The target is a VRR-NUC domain-containing protein from the Terrabacteria group.

Target sequence: MCIYARIEKIGLLSILLSRKEYGMREKQIEQKLVQESRKSGGICPKFTSPGFAGMPDRLLLLPHGRMAFVELKAPGQKPRPLQAARHRLLRGLGFRVYVLDDEGQIEKIISEIGGDAL

Starting binder sequence: DSNEEMKERMARTMKRAAKSMPDRKGGGYRELAELFEEEAKKNKSPEEAFARALEIFIRRYERRRRRRARQ

Predicted structure:
């Protein structure tokens, strides 16, 4: 196996490891969101909408009739165009929609939805 | 939580959301909560019931919007 074949194999492994790392980071953020939601007395069901592609990953329901949609992303990733269009639709209907790509923002998001100042 | 317990919690939360916003978009939240209760009777999964209710809700909203735009 020549040096170029070894370099290509290392490159493919790096790409595969990067995809796995993004998936693990998104799962970590998702697990933290569910955990913090539960601590706040809420629930965070996951759903898929077969009739509408691009809908957010999770519904967040908190005490006192507070609700929001949450789109989970790996760090630095942005919503795809169809997802962004769905977010605009939901916001136009009066729903809160968050894009969550950083577990450090979870406490702030839950406080905003739950009306911590209230 | 069992599927039935989760459905009850979801329905309570949506009904409460509808009551807290009746004059702005609360009618829409009330409609969504009612749709969810109907779909929850048909589906074991609370997640599937909500997804179907939201689908119906959005399609009704878009149909009403298009009808008003024609007038």
């Amino acid at each position: 196996m020549c040096i170029y074949a070894r370099i290509e194999k290392i490159g493919l492994l790096s790409i595969l490891l990067s995809r796995k790392e993004y998936g693990m980071r998104e799962k970590q953020i998702e697990q933290k969101l569910v955990q913090e939601s539960r601590k706040s007395g809420g629930i965070c069901p996951k759903f898929t909408s077969p009739g509408f592609a691009g809908m957010p990953d999770r519904l967040l329901l908190l005490p006192h009739g507070r609700m929001a949609f949450v789109e989970l992303k790996a760090p630095g990733q942005k919503p795809r165009p169809l997802q962004a269009a769905r977010h605009r639709l939901l916001r136009g209907l009066g729903f809160r929609v968050y894009v969550l790509d950083d577990e450090g923002q979870i406490e702030k998001i839950i406080s905003e939805i739950g009306g911590d100042a209230l | 939580d069992s599927n039935e317990e989760m459905k009850e919690r979801m329905a309570r939360t949506m009904k409460r959301a509808a009551k807290s916003m009746p004059d702005r978009k609360g009618g829409g939240y009330r409609e969504l909560a009612e749709l969810f209760e109907e779909e929850a009777k048909k589906n074991k999964s609370p997640e599937e019931a909500f997804a179907r209710a939201l689908e119906i809700f959005i399609r009704r909203y878009e149909r009403r919007r298009r009808r008003r735009a024609r007038q």

Nothing here is measured: all structures and binding effects are computational predictions.

R59, in the binder's third helix, rests against target F52. Is the R59P mutant expected to keep, gain or lose binding?

Prediction: It likely loses a great deal, and the starting binder remains the working design. No reliable pose emerges. Proline lacks a backbone NH and probably disrupts the helix.

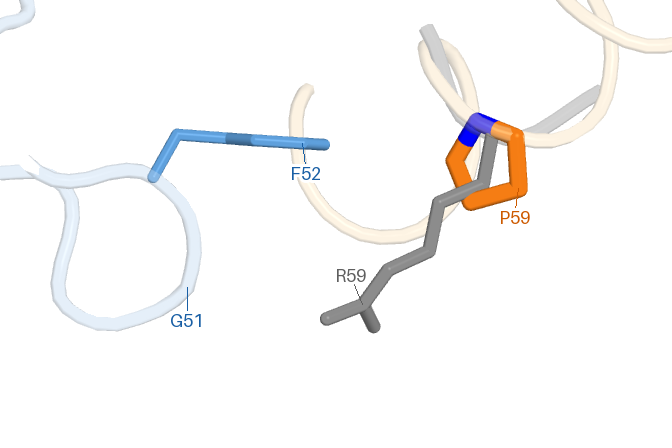
R59P overlaid on the earlier pose near target G51 and F52, with the old side chain gray, the new one orange and target residues blue. Here and below, any dashes link polar atoms that lie close in one sampled model; the description keeps to bonds found in a majority of the models.

Binder R16, in the first helix, touches target H64 and G65, while binder F50, in the third, packs against target F47, L59 and F69. Do R16T and F50A together strengthen or weaken the modelled complex?

Prediction: They weaken it. T16 keeps both neighbours and binder E62 gains a salt bridge to target R86, but A50 only grazes target F47. Lost hydrophobic packing is the likelier cause, though neither change is isolated.

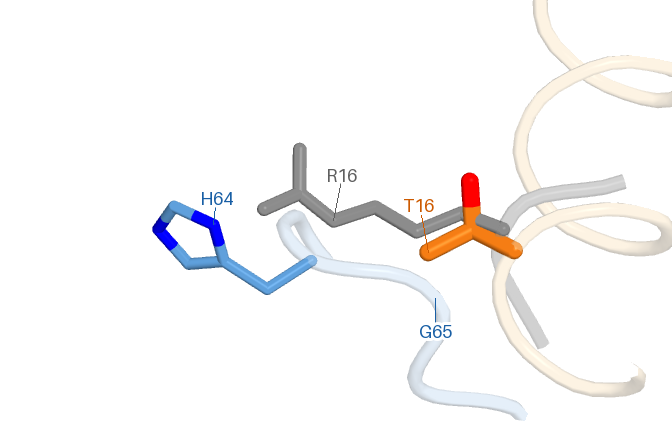
R16T beside target H64 and G65.

A17, in the binder's first helix, sits against target G65 and M67. Should A17N be expected to bind worse than the working design?

Prediction: Yes, worse. N17 finds no steady partner, the pose shifts, and binder M6 and R9 leave target I43, despite new contacts elsewhere. The spot may be too tight for a larger, polar group.

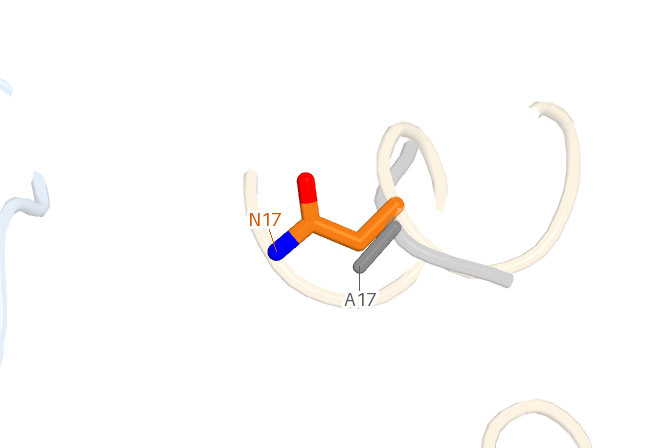
A17N, with the old binder overlaid on the new pose.

Binder F50 shares target F69 with its helix neighbour L54, which also touches target M55. Is the F50Q, L54V mutant expected to keep, gain or lose binding?

Prediction: A heavy loss is likely, with no dependable pose. One change brings polarity to a greasy patch and the other shortens a side chain, so either could be responsible.

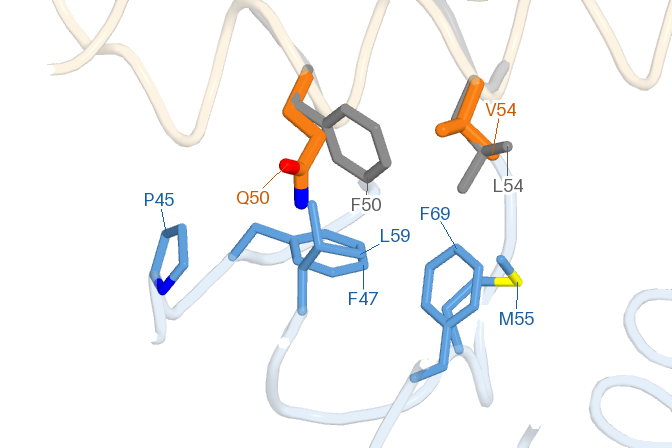
F50Q and L54V overlaid on the earlier pose near target F47, M55, L59 and F69.

Binder T13, in the first helix, touches target L61 and G65, and binder Y61, in the third, touches target L93. Do T13I and Y61E strengthen or weaken the modelled complex?

Prediction: They strengthen it, and this mutant becomes the working design. Both positions keep their partners, while binder Y29 gains packing with target G94, and binder A51 with target F47. Isoleucine plausibly suits the target leucine better than polar threonine does, but the credit cannot be divided.

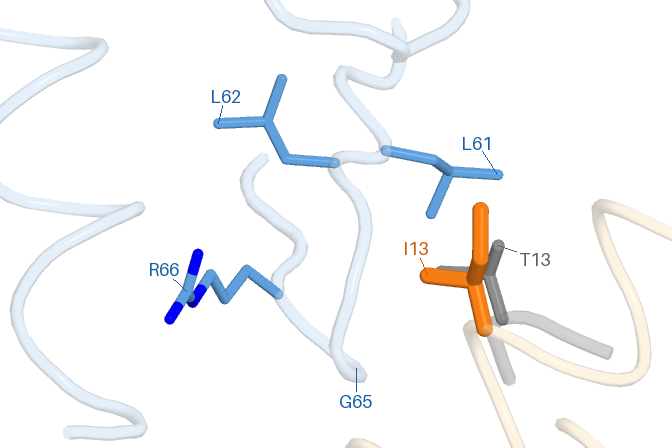
T13I beside target L61, L62 and G65.

Binder F50 covers target F47, L59 and F69, and binder R59 leans on target F52. Should F50V with R59A be expected to bind worse than the working design?

Prediction: Yes, far worse. The model settles on no convincing pose, perhaps because both changes trim side chains that meet aromatic rings.

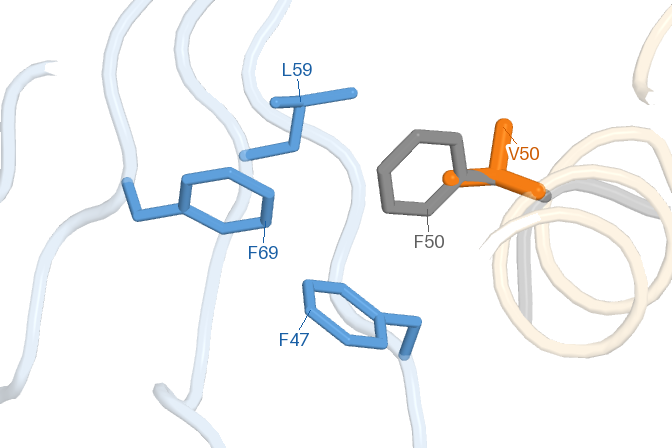
F50V overlaid on the earlier pose near target F47, L59 and F69.

M6, early in the binder's first helix, touches target I43, and binder F50 lies in its hydrophobic patch. Is the M6Y, F50I mutant expected to keep, gain or lose binding?

Prediction: It likely loses a lot. Y6 still meets target I43, but I50 retains only target L59. Isoleucine may lack the reach for this patch, although M6Y could also contribute.

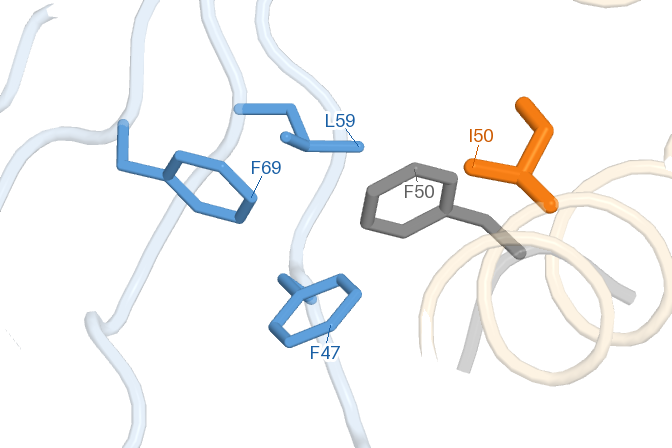
F50I beside target F47, L59 and F69.

Binder M6 has target I43 as its only partner. Does M6S strengthen or weaken the modelled complex?

Prediction: It weakens it greatly, leaving no trustworthy pose. Serine is short and a poor helix former, which may matter, but one contact hardly explains so large an effect.

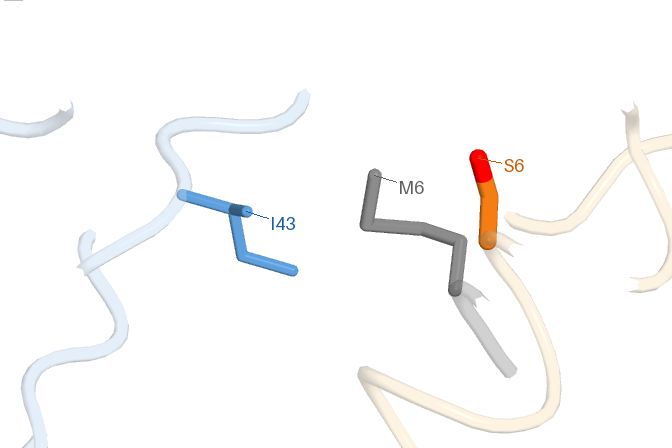
M6S beside target I43.

Binder I13 packs against target L61 and G65. Should I13L be expected to bind worse than the working design?

Prediction: Yes, much worse. L13 keeps target L61 but trades G65 for I43, and binder R16 loses target H64 and G65. In this setting, the different branching seems to unsettle the first helix's fit.

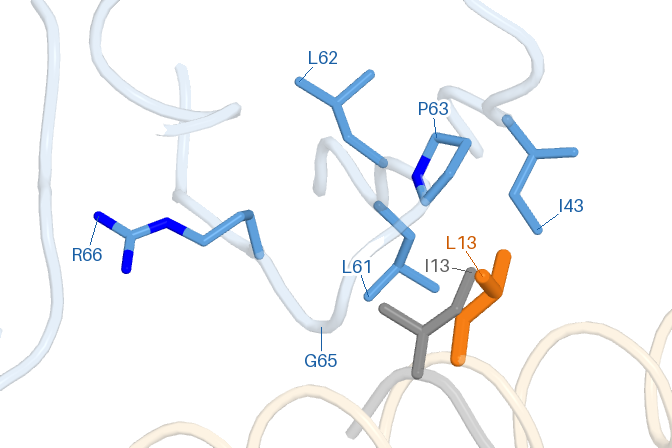
I13L among target I43, L61 and G65.

Binder R16 touches target H64 and G65, binder loop residue K25 touches target G94, and binder A51, in the third helix, touches target F47. Is the R16Q, K25V, A51G mutant expected to keep, gain or lose binding?

Prediction: A gain is likely, and this becomes the working design. Q16 hydrogen-bonds to the backbone of target G65, while V25 and G51 only skim the target. Binder E55 gains hydrogen bonds to target S49 and the target G51 backbone. These polar contacts may explain the gain, but no change is isolated.

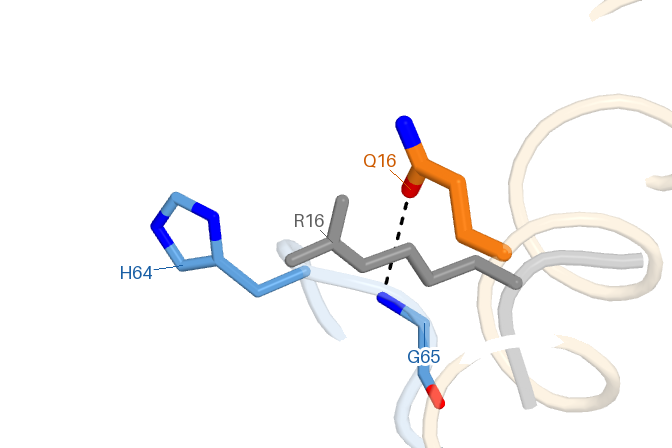
R16Q beside target H64 and G65.

Binder A17 sits against target G65 and M67, and binder L54 now packs against target F47, F69 and L90. Do A17N and L54V strengthen or weaken the modelled complex?

Prediction: They weaken it severely, and no clear pose is found. A17N was already unfavorable alone, and the shorter valine may add to the damage.

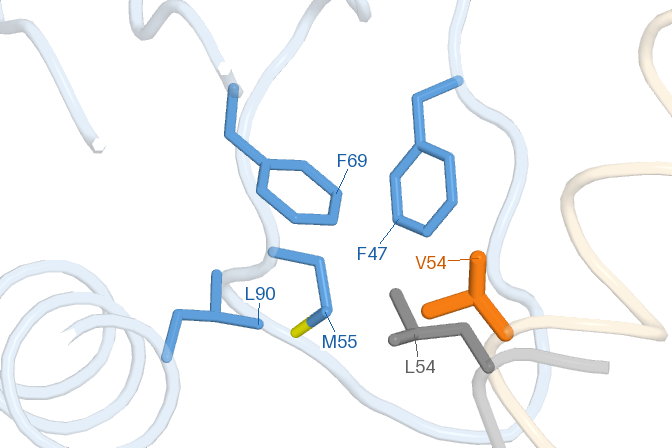
L54V among target F47, M55, F69 and L90.

R52, in the binder's third helix, only brushes target T48. Should R52K be expected to bind worse than the working design?

Prediction: No, about the same, and the working design stands. K52 is just as peripheral and keeps the positive charge, which probably explains the tolerance.

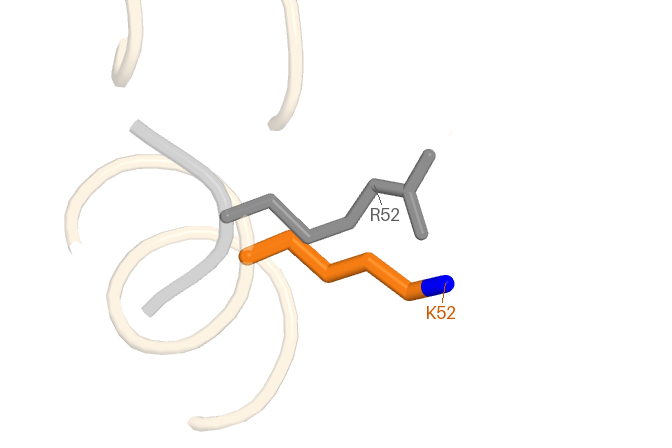
Close-up of R52K.

Binder I13 meets target L61 and G65, binder L54 meets target F47, F69 and L90, and binder R59 meets target F52. Is the I13L, L54K, R59H mutant expected to keep, gain or lose binding?

Prediction: A large loss is likely, with no credible pose. I13L alone was costly, and L54K would put a charge among hydrophobic side chains. The part played by R59H is unknown.

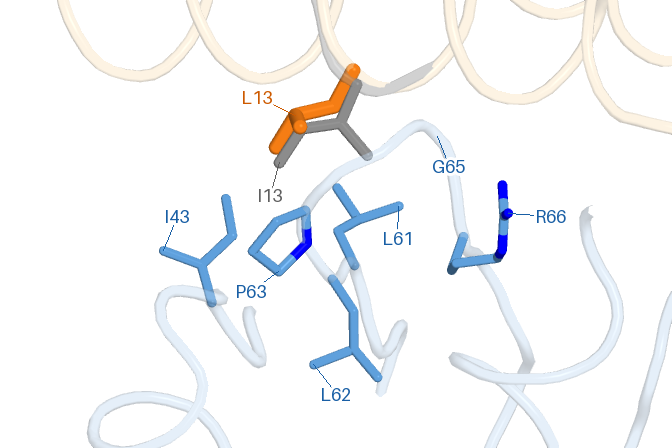
I13L overlaid on the earlier pose near target I43, L61 and G65.

G28, in the binder's second helix, has no steady contact with the target. Does G28N strengthen or weaken the modelled complex?

Prediction: It strengthens it, giving a new working design. N28 hydrogen-bonds to the backbone of target L93 and packs against target L93 and F95, while binder V25 settles onto target L93 and G94. The amide appears to supply an anchor that glycine cannot.

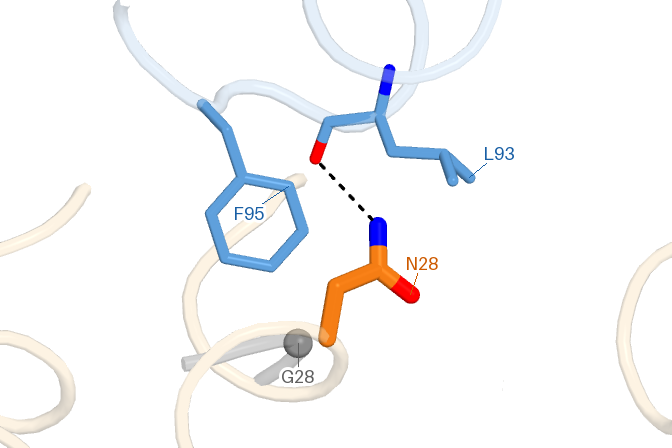
G28N beside target L93 and F95.

Binder N28 bonds to the target L93 backbone and touches target L93 and F95. Should N28V be expected to bind worse than the working design?

Prediction: Yes, worse. V28 keeps only target F95, and binder V25 and Y29 lose some packing. Valine's side chain cannot hydrogen-bond, which suggests that the amide matters beyond its bulk.

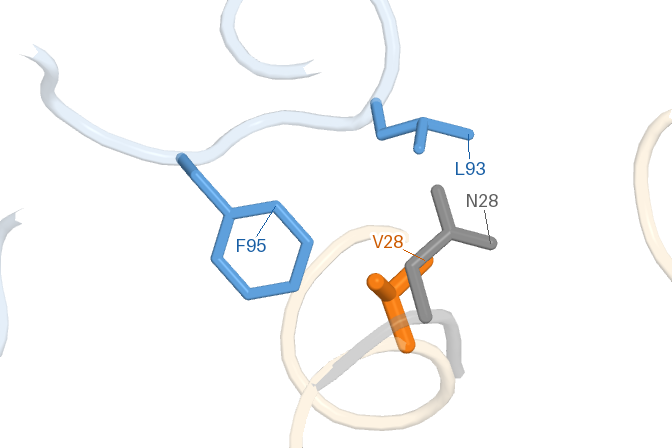
N28V beside target L93 and F95.

E62, in the binder's third helix, touches target F52 and forms a salt bridge with target R86. Is E62D expected to keep, gain or lose binding?

Prediction: It likely keeps it, and the working design is unchanged. The shorter D62 holds neither contact, so the salt bridge seems to contribute little.

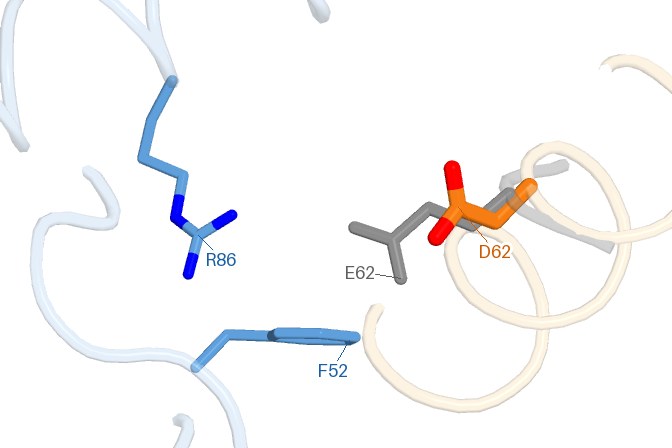
E62D near target F52 and R86.

Along the binder's third helix, E47 touches target K46, F50 covers target F47, L59 and F69, and R65 grazes target L89 and L93. Do E47D, F50M and R65K strengthen or weaken the modelled complex?

Prediction: They do neither and are not carried forward. D47 adds hydrogen bonds to the backbone of target K46 and T48, M50 keeps target F47 and L59, and K65 has no steady partner. Long, flexible methionine may replace the ring reasonably well, or the new bonds may offset a loss.

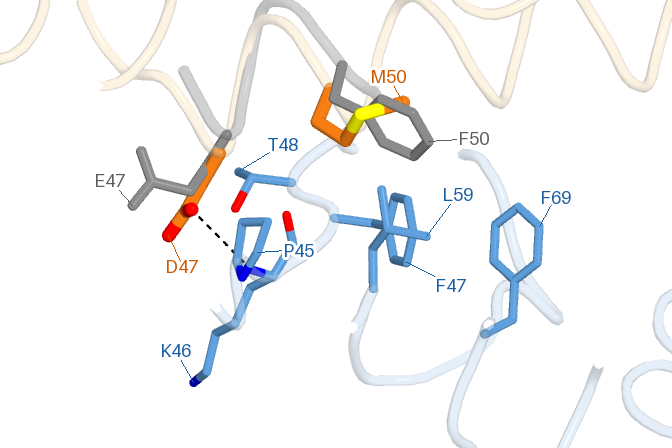
E47D and F50M near target K46, F47, T48, L59 and F69.

Binder M6 touches target I43, and binder F57, in the third helix, touches target L93 and F95. Binder E55 packs against target S49 and F52 and bonds to the target G51 backbone. Should the M6K, E55D, F57A mutant be expected to bind worse than the working design?

Prediction: No, about the same, so the working design stays. K6 hardly reaches target I43 and A57 loses its partners, but D55 keeps the old contacts, adding a hydrogen bond to target S49 and packing with target P50. Gains may balance losses. Unlike serine, lysine is long and helix-friendly, which could explain its tolerance at position 6.

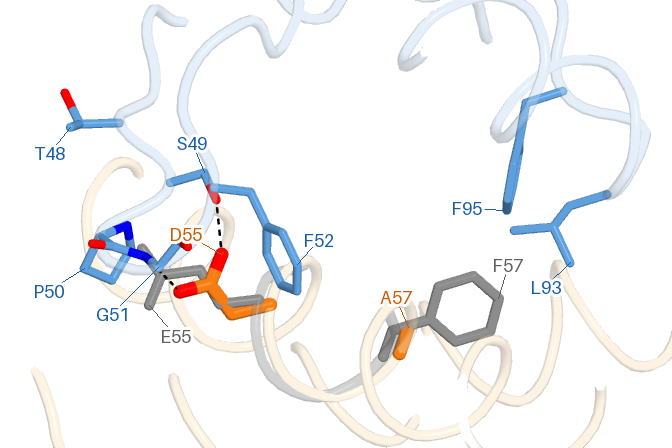
E55D and F57A near target S49, P50, G51, F52, L93 and F95.

Binder I13 now touches target L61, L62 and G65. Binder R59 and E62 both meet target F52, and E62 also pairs with target R86. Is the I13L, R59F, E62D mutant expected to keep, gain or lose binding?

Prediction: It likely keeps it, without replacing the working design. L13 meets target I43 and L61, F59 just grazes target F52, and D62 has no steady contact. Binder M14 gains target L61, and binder Q16 bonds to the target H64 backbone. The cost of I13L appears to depend on its surroundings, though the contacts do not settle why.

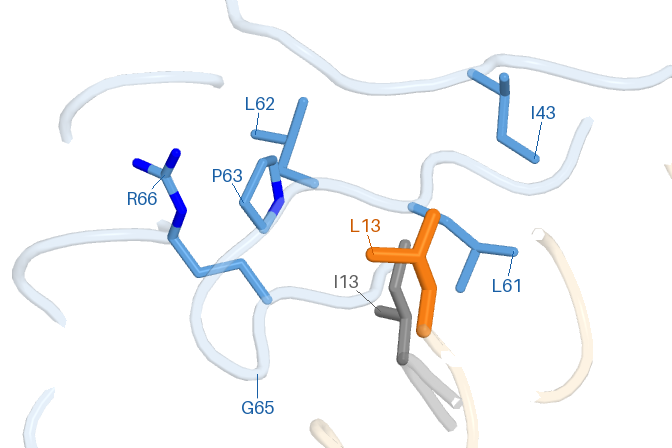
I13L among target I43, L61, L62 and G65.

The best design overall carries T13I, R16Q, K25V, G28N, A51G and Y61E. It is predicted to bind far better than the starting binder, with a confidently modelled interface.

Final binder sequence: DSNEEMKERMARIMKQAAKSMPDRVGGNYRELAELFEEEAKKNKSPEEAFGRALEIFIRREERRRRRRARQ

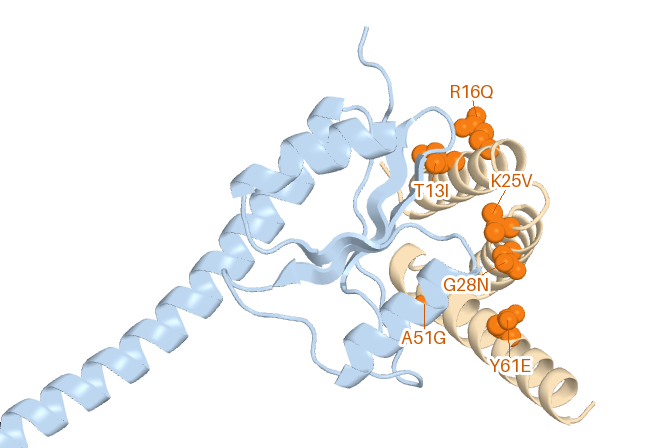
The final complex, with the target pale blue, the binder pale orange and the changed side chains as orange spheres.

Against this target, the predictions favor a hydrophobic centre edged by hydrogen bonds to the target's backbone. Binder F50 and L54 cover the patch formed by target F47, M55, L59 and F69. Position 50 appears to need a large hydrophobic side chain, phenylalanine or perhaps methionine, and position 54 is best left as leucine. Mutants with shorter or polar replacements there fare worse, though all carry other changes too.

In the binder's first helix, the predictions favor a long side chain at 6, isoleucine at 13 against target L61, and small alanine at 17. Around the edge, they favor asparagine at binder position 28, bonding to the target L93 backbone, while binder Q16, Y29 and E55 make further backbone hydrogen bonds. Binder positions 52 and 62 tolerate conservative changes. The changes to avoid are proline at 59, serine at 6, asparagine at 17 and valine at 28, and leucine at 13 is a risk.